The binder covered a patch of an ATPase AAA-type core domain-containing protein where helices, loops and the edges of strands meet. Part of that surface was a helical face rich in leucine, and beside it lay a more polar stretch with acidic, aromatic and histidine side chains.

Target sequence: MAEPIHDKIKRSLQAAEGLYHRLVLLVGETGSGKTGVLRDIAEEFGSSVVNVNLALSGELLELTAKQRSLRLPGILDQIADQAQAPVVMDNLEILFDKDLQQDPLRLLQSISRNRAVVASWNGIMNSGRLLYAETGHPEYRSYDSVDALIVGMDGTATVDSAKNNREAGQA

Starting design, a minibinder of 72 residues: MSKKDVEKAIEGAKIFLEKGKSYKGPPPVGYTKEIVKEHLKVLKDYKKYGPKSKNPEYISVIAYMKLFKLLK

Predicted structure:
């Protein structure tokens, strides 16, 4: 049997310790099983999964639209500070809402500079591009180059490539 | 958060379960019928028990639905 996705995430977290962005993305389409994997990871590290949709919505509701856009990055960072690292994040759809005027990948990269973050991503890797949603959906995003470690629900992983193995032998 | 807000959220959730979409366009990525059923469960518990509900997330659920324009 192929290595469990859970174990690929753990190896990815280890590899991320020396990187500028200590970010691991668990990539798979809606319904592919990401939430179960993330719960297992959080339980192993003694923390809980942050539901970003709900955590941010509670903080943003009473703000004006301008305040939401301005305050969201700081609020997300505070949420990450209150969680035990590695910070496990699921349900990130609010970050992709066009009205909030955010770049979700940059947000995740920013909060991962000083702490490890594992986050779900409703999408796929296609020809080296990280995609969110489907073409035609208002929330569609496509990223050409991603400074993050990626674990696919299909079993692919950045840390399994020869390029990444040169970093894997160090503490 | 008012009982009126809770009822609007319940109605919005029921419409989504019936029609599979929001009022103003496609639903957010990952907003599945399974998630809506969980949200509806939380909202109905609050409607029945009020502040004594064991599901304190109803405020965040309503906030989410307002922000994503999923209310009636």
């Amino acid at each position: 049997m192929a290595e469990p996705i859970h174990d690929k995430i753990k190896r990815s977290l280890q590899a991320a310790e020396g990187l500028y962005h200590r970010l691991v993305l668990l990539v798979g389409e809606t319904g592919s099983g990401k939430t179960g994997v993330l719960r297992d990871i959080a339980e192993e590290f003694g923390s809980s999964v942050v539901n970003v949709n709900l955590a941010l919505s509670g903080e943003l509701l009473e703000l004006t639209a301008k305040q939401r856009s301005l305050r969201l990055p700081g609020i997300l960072d505070q949420i990450a500070d209150q969680a035990q690292a590695p910070v496990v994040m699921d349900n990130l759809e609010i970050l992709f809402d066009k009205d909030l005027q955010q770049d979700p990948l940059r947000l995740l990269q920013s909060i991962s500079r000083n702490r490890a973050v594992v986050a779900s991503w409703n999408g796929i890797m296609n020809s080296g591009r990280l995609l969110y949603a489907e073409t035609g959906h208002p929330e569609y995003r496509s990223y050409d180059s991603v400074d993050a470690l990626i674990v696919g629900m299909d079993g692919t992983a950045t840390v399994d490539s020869a390029k990444n193995n040169r970093e894997a032998g160090q503490a | 958060m008012s009982k009126k807000d809770v009822e609007k959220a319940i109605e919005g959730a029921k419409i989504f379960l019936e029609k599979g979409k929001s009022y103003k366009g496609p639903p957010p990525v990952g907003y599945t019928k399974e998630i809506v059923k969980e949200h509806l469960k939380v909202l109905k518990d609050y409607k029945k028990y009020g502040p004594k509900s064991k599901n304190p997330e109803y405020i965040s659920v309503i906030a989410y639905m307002k922000l994503f324009k999923l209310l009636k």

In the starting model, the binder's third helix lay along the target's helical face, from Asn53 to Arg68, and reached Glu93 and Ile94. A binder loop carrying Pro26, Pro27 and Val29 rested against the target around Tyr132 and His137. All structures and effects here were computed, by comparing predicted interfaces, and none was measured. Mutations always refer to the binder.

## Trial 1: F68R

The F68R variant was built from the starting design and was predicted to be much the stronger binder. Phe68, at the end of the binder's third helix, had leaned on the target's Glu93 and Ile94. Arginine kept the Ile94 contact and formed salt bridges with the target's Asp97 and Glu139, while the binder's Tyr64 also came to touch Ile94. A long, positively charged side chain probably suited this acidic corner better than an uncharged ring. F68R was carried forward.

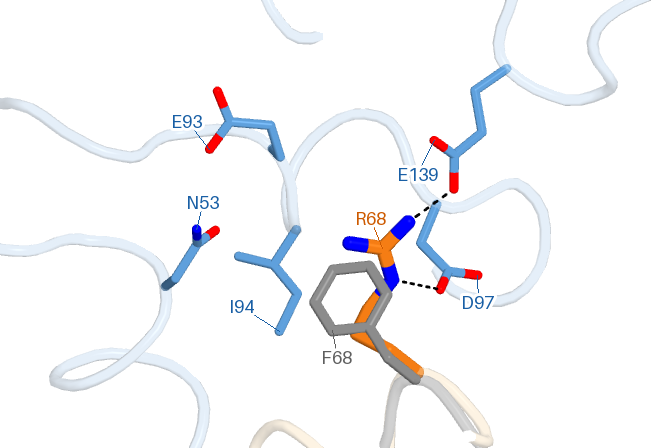
F68R near the target's Glu93, Ile94, Asp97 and Glu139, with the old side chain in gray, the new one in orange and target residues in blue. Here and below, any dashes link polar atoms that lie close in one sampled model; the text goes by what most predictions agree on, which may be fewer bonds.

## Trial 2: A63V

Evaluated next, A63V was predicted to bind more weakly than the best design so far. Valine touched the same target residues as alanine had, Ser57 and Leu61. The binder's Leu67 gained the target's Leu60, but its Lys66 lost Leu61 and its Val29 lost Asn122. The branched side chain may have been too bulky where the helices met, shifting the binder slightly. Ala63 stayed.

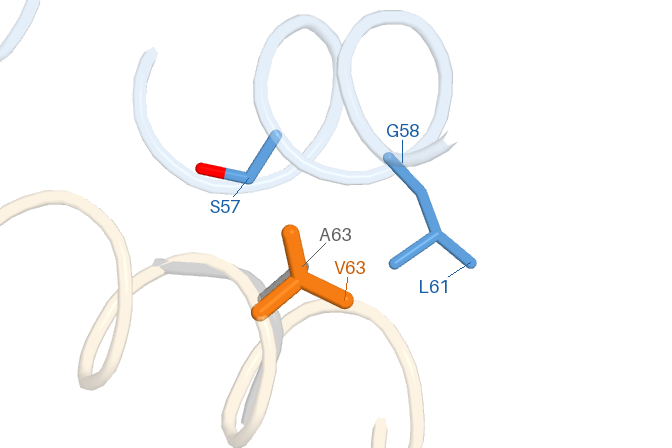
A63V beside the target's Ser57, Gly58 and Leu61.

## Trial 3: R68I

With R68I, binding was expected to decrease relative to the best design so far. Isoleucine made no lasting contact with the target, so the salt bridges to Asp97 and Glu139 disappeared along with the Ile94 contact. A new hydrogen bond from the binder's Tyr64 to the target's Asn53 did not make up the difference. Isoleucine seemed to lack both the reach and the charge for this site, and arginine was retained.

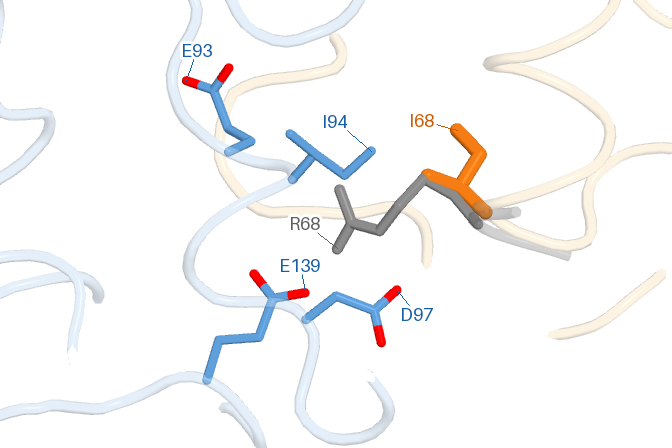
R68I with the target's Glu93, Ile94, Asp97 and Glu139.

## Trial 4: S60F

S60F seemed to diminish predicted affinity. Ser60, in the binder's third helix, had rested against the target's Leu54, and phenylalanine reached Gly58 as well. The binder's Leu67 picked up the target's Leu61, but the binder's Val61 lost touch with Leu54. The rigid ring may have crowded its neighbor off that leucine. The mutation was dropped.

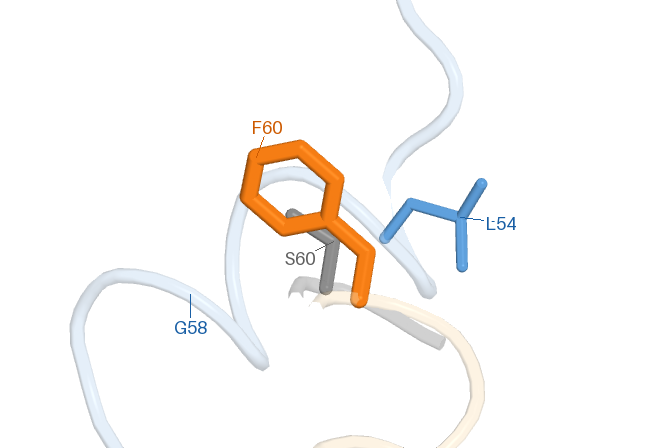
S60F next to the target's Leu54 and Gly58.

## Trial 5: V61I

V61I left the binder's modelled hold on the target tighter. Both valine and isoleucine touched the target's Leu54 from the third helix, and the binder's Leu67 now also met the target's Leu61. The extra carbon plausibly gave a snugger hydrophobic fit against Leu54. This variant, carrying F68R and V61I, became the best design so far.

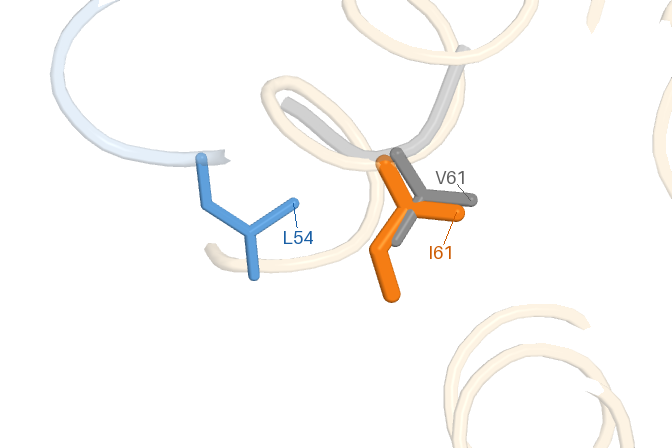
V61I against the target's Leu54.

## Trial 6: V29I and Y64I

A variant with V29I and Y64I was built from the best design so far, and it was predicted to be a far weaker binder. In the binder's loop, Ile29 kept the target's Tyr132, Ala133 and His137 and made a backbone hydrogen bond to Glu139, but gave up Glu93 and Asn122. In the helix, Tyr64 had spanned the target's Asn53, Ser57 and Ile94, whereas isoleucine reached only Asn53. The binder's Ile61 also came away from the target's Leu54. Either mutation, or both, could have caused the decline, and neither was kept.

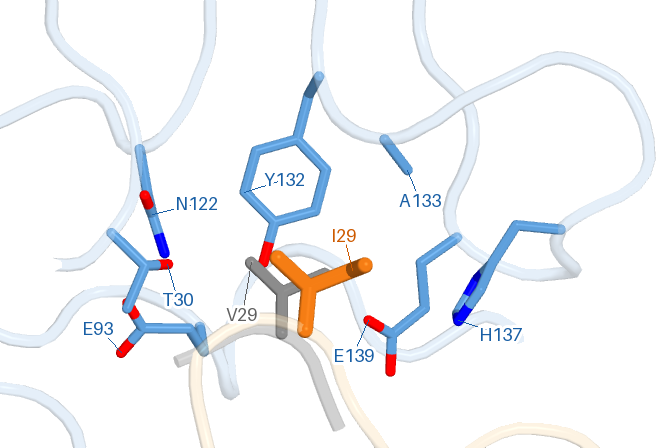
V29I among the target's Glu93, Asn122, Tyr132, Ala133, His137 and Glu139.

## Trial 7: S60A

When S60A was evaluated, it was predicted to bind about as strongly as the best design so far. Serine had both touched the target's Leu54 and hydrogen-bonded to its backbone. Alanine kept only the nonpolar contact, which suggested that the hydrogen bond contributed little. Ser60 remained.

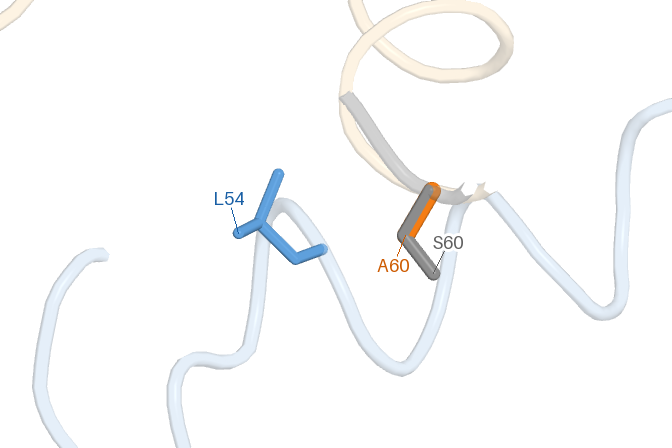
S60A beside the target's Leu54.

## Trial 8: L67M and R68Y

With L67M and R68Y together, binding was expected to fall sharply. The binder's Leu67 had lain against the target's Ser57, Leu61 and Arg68; methionine kept only the last of these and added Leu60. Next door, tyrosine touched the target's Glu93, Ile94 and Glu139, hydrogen-bonding to Glu139 and the Glu93 backbone, but the salt bridges were gone. The binder's Val29 also lost the target's Glu93, and its Tyr64 lost Ile94. The missing charge was a likely contributor, although this trial could not separate the mutations. Both were discarded.

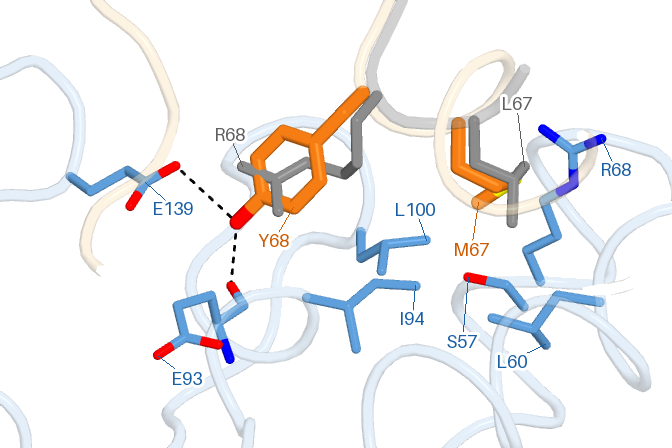
L67M and R68Y with the target's Ser57, Leu60, Arg68, Glu93, Ile94 and Glu139.

## Trial 9: S60L

S60L seemed to leave predicted affinity intact. Like alanine, leucine touched the target's Leu54 without serine's hydrogen bond to the backbone. The position therefore appeared to accept small or moderately large side chains without rewarding added hydrophobic surface, and only the aromatic ring had carried a cost. Serine was again left in place.

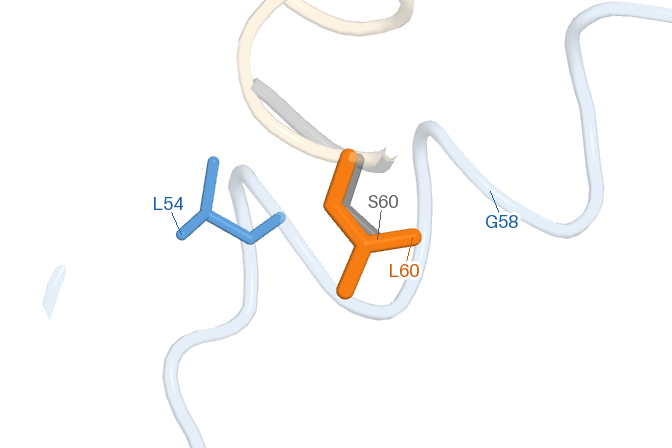
S60L near the target's Leu54 and Gly58.

## Trial 10: R68Y

R68Y on its own left the predicted hold on the target far looser. Tyrosine lay against the target's Glu93, Ile94 and Asp97 and hydrogen-bonded to the backbone of Glu93 and Ile94, while the binder's Val29 lost Glu93. Neutral hydrogen bonds apparently could not replace arginine's salt bridges. This mutation was thus enough to produce a large drop like that of trial 8, leaving the effect of L67M unknown. Arginine stayed.

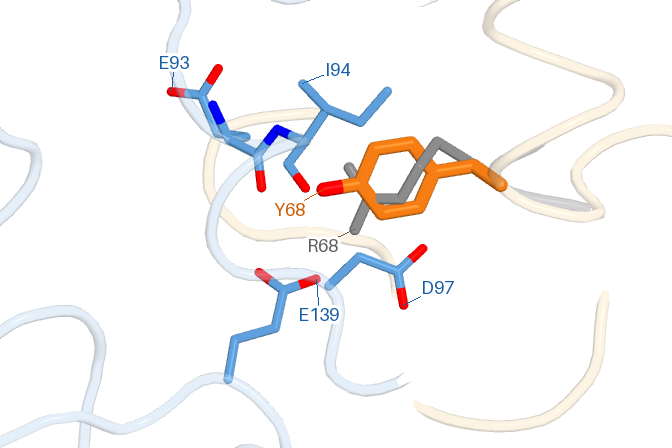
R68Y facing the target's Glu93, Ile94, Asp97 and Glu139.

## Trial 11: P28T

The P28T variant, built from the best design so far, was predicted to be neither stronger nor weaker. Pro28, in the binder's loop, had only grazed the target's His137 and Glu139, and threonine just brushed His137. A side chain at the rim of the interface probably had little to gain or lose. The mutation was not adopted.

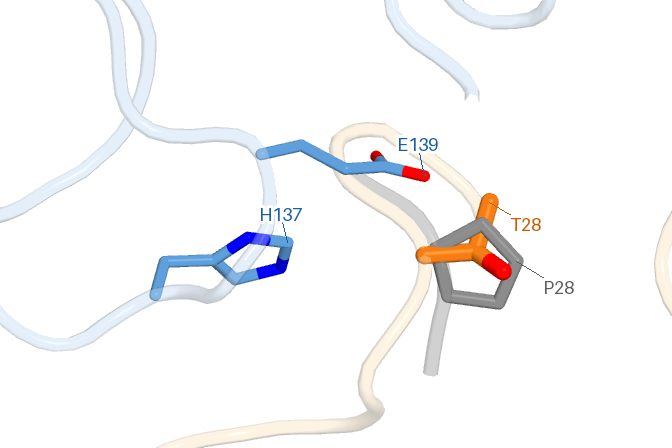
P28T near the target's His137 and Glu139.

## Trial 12: P27A and K66I

Evaluated together, P27A and K66I gave a design predicted to bind about as strongly as the best design so far. Position 27 of the binder's loop kept its hydrogen bond to the target's His137, which came from the backbone and so did not need proline. In the third helix, isoleucine touched the target's Leu61 just as lysine had. Both positions looked tolerant, though opposing effects could have cancelled. Neither mutation was carried forward.

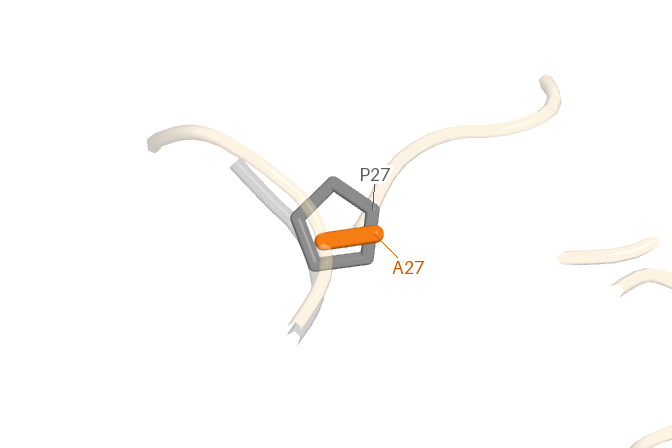
P27A, with no target residue close enough to be drawn.

## Trial 13: Y64M

Once Y64M was introduced, binding was expected to decrease greatly. Methionine kept the target's Ser57 and gained Leu54, but lost Asn53 and Ile94. Tyrosine's broad ring seemed to connect the helical face with Ile94 in a way that a slender, flexible chain could not. Isoleucine at this position had also lost Ile94 in trial 6, which fitted that reading. Tyr64 was retained.

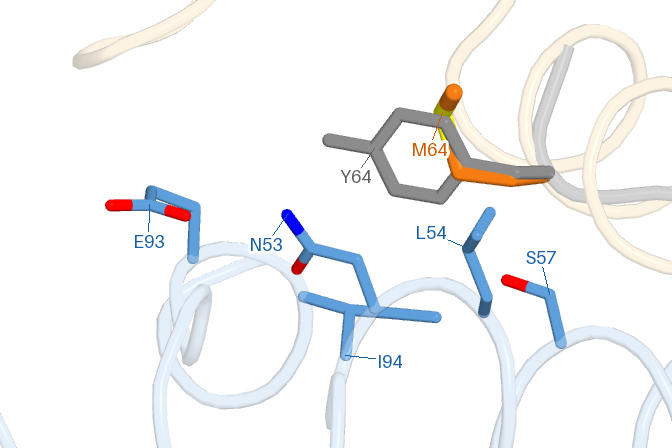
Y64M among the target's Asn53, Leu54, Ser57, Glu93 and Ile94.

## Trial 14: R68F

R68F, which restored the original residue, seemed to diminish predicted affinity by a large margin. Phenylalanine returned to the target's Glu93 and Ile94, without salt bridges. The binder's Tyr64 lost Ile94, and its Val29 traded contact with the target's Glu93 for Glu139. This mirrored trial 1 and indicated that arginine still mattered with V61I present, so the reversal was rejected.

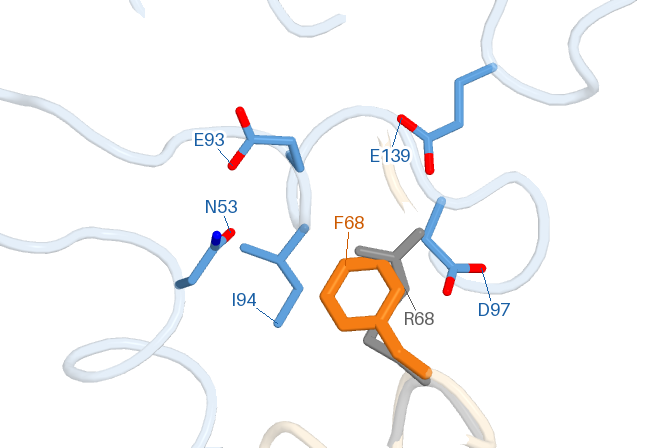
R68F with the target's Asn53, Glu93, Ile94, Asp97 and Glu139.

## Trial 15: G12A and H39Y

G12A and H39Y together left the computed hold on the target tighter. His39, in the binder's second helix, had made no steady contact, whereas tyrosine reached the target's Leu54 and joined the binder's Ser60 and Ile61 around it. Position 12, in the first helix, stayed clear of the target with either residue, though alanine generally stabilizes a helix more than glycine does. Better coverage of Leu54 was a plausible explanation, but neither mutation was tested alone. Both were carried forward.

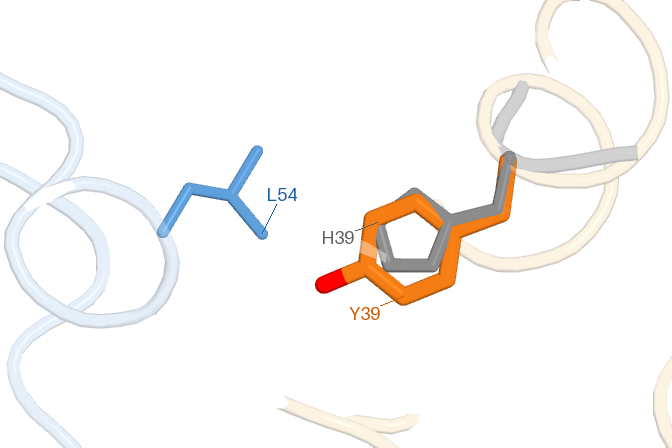
H39Y beside the target's Leu54.

## Trial 16: L67N

The L67N variant was built from the new best design and was predicted to be the weaker binder. Leucine had nestled against the target's Ser57, Leu61 and Arg68. Asparagine hydrogen-bonded to Ser57 and Arg68 but no longer touched Leu61, and the binder's Lys66 lost that target leucine too. Polar bonds seemed a poor exchange for hydrophobic cover here, and Leu67 stayed.

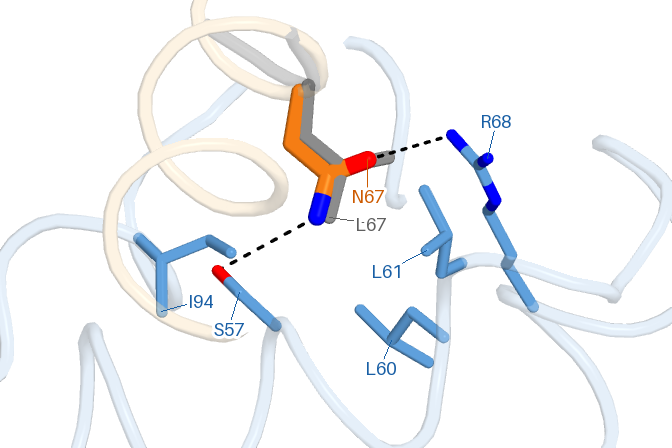
L67N with the target's Ser57, Leu60, Leu61, Arg68 and Ile94.

## The resulting design

The best design overall came from trial 15 and carried G12A, H39Y, V61I and F68R. It was predicted to bind far better than the starting design, and its interface was modelled with confidence.

Final sequence: MSKKDVEKAIEAAKIFLEKGKSYKGPPPVGYTKEIVKEYLKVLKDYKKYGPKSKNPEYISIIAYMKLRKLLK

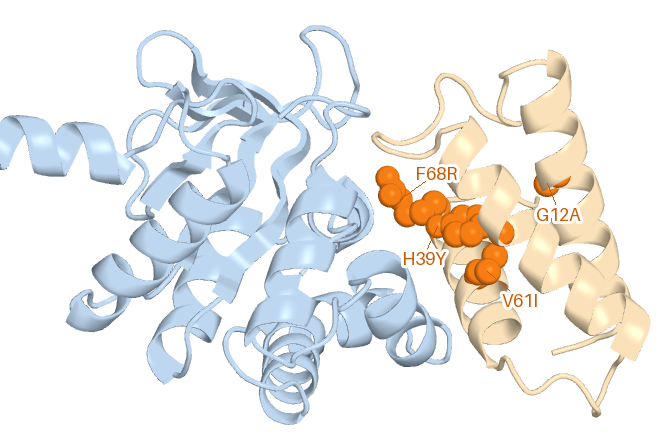
The whole final complex, with the target in pale blue, the binder in pale orange and the side chains that differ from the start as orange spheres.

## What this target wants from a binder

Above all, the predictions favored arginine at binder position 68, paired with the target's Asp97 and Glu139. Phenylalanine, tyrosine and isoleucine all did worse there. They also favored tyrosine at binder position 64, spanning the target's Asn53 and Ile94, where methionine was costly.

Along the target's helical face, the models preferred hydrophobic side chains of fitting size: isoleucine at binder position 61 against Leu54, and a small alanine at 63 and leucine at 67 against Ser57 and Leu61. Tyrosine at 39 added cover over the target's Leu54, although its benefit was seen only together with alanine at 12. The binder's Val29 and the backbone of residue 27 held the loop against the target's His137, and its Lys69 paired with the target's Asp99, but none of these was tested alone.

Binder positions 28 and 60, and apparently the side chains at 27 and 66, offered some freedom. The predictions argued against an aromatic ring at 60, valine at 63, asparagine at 67 and any loss of the positive charge at 68.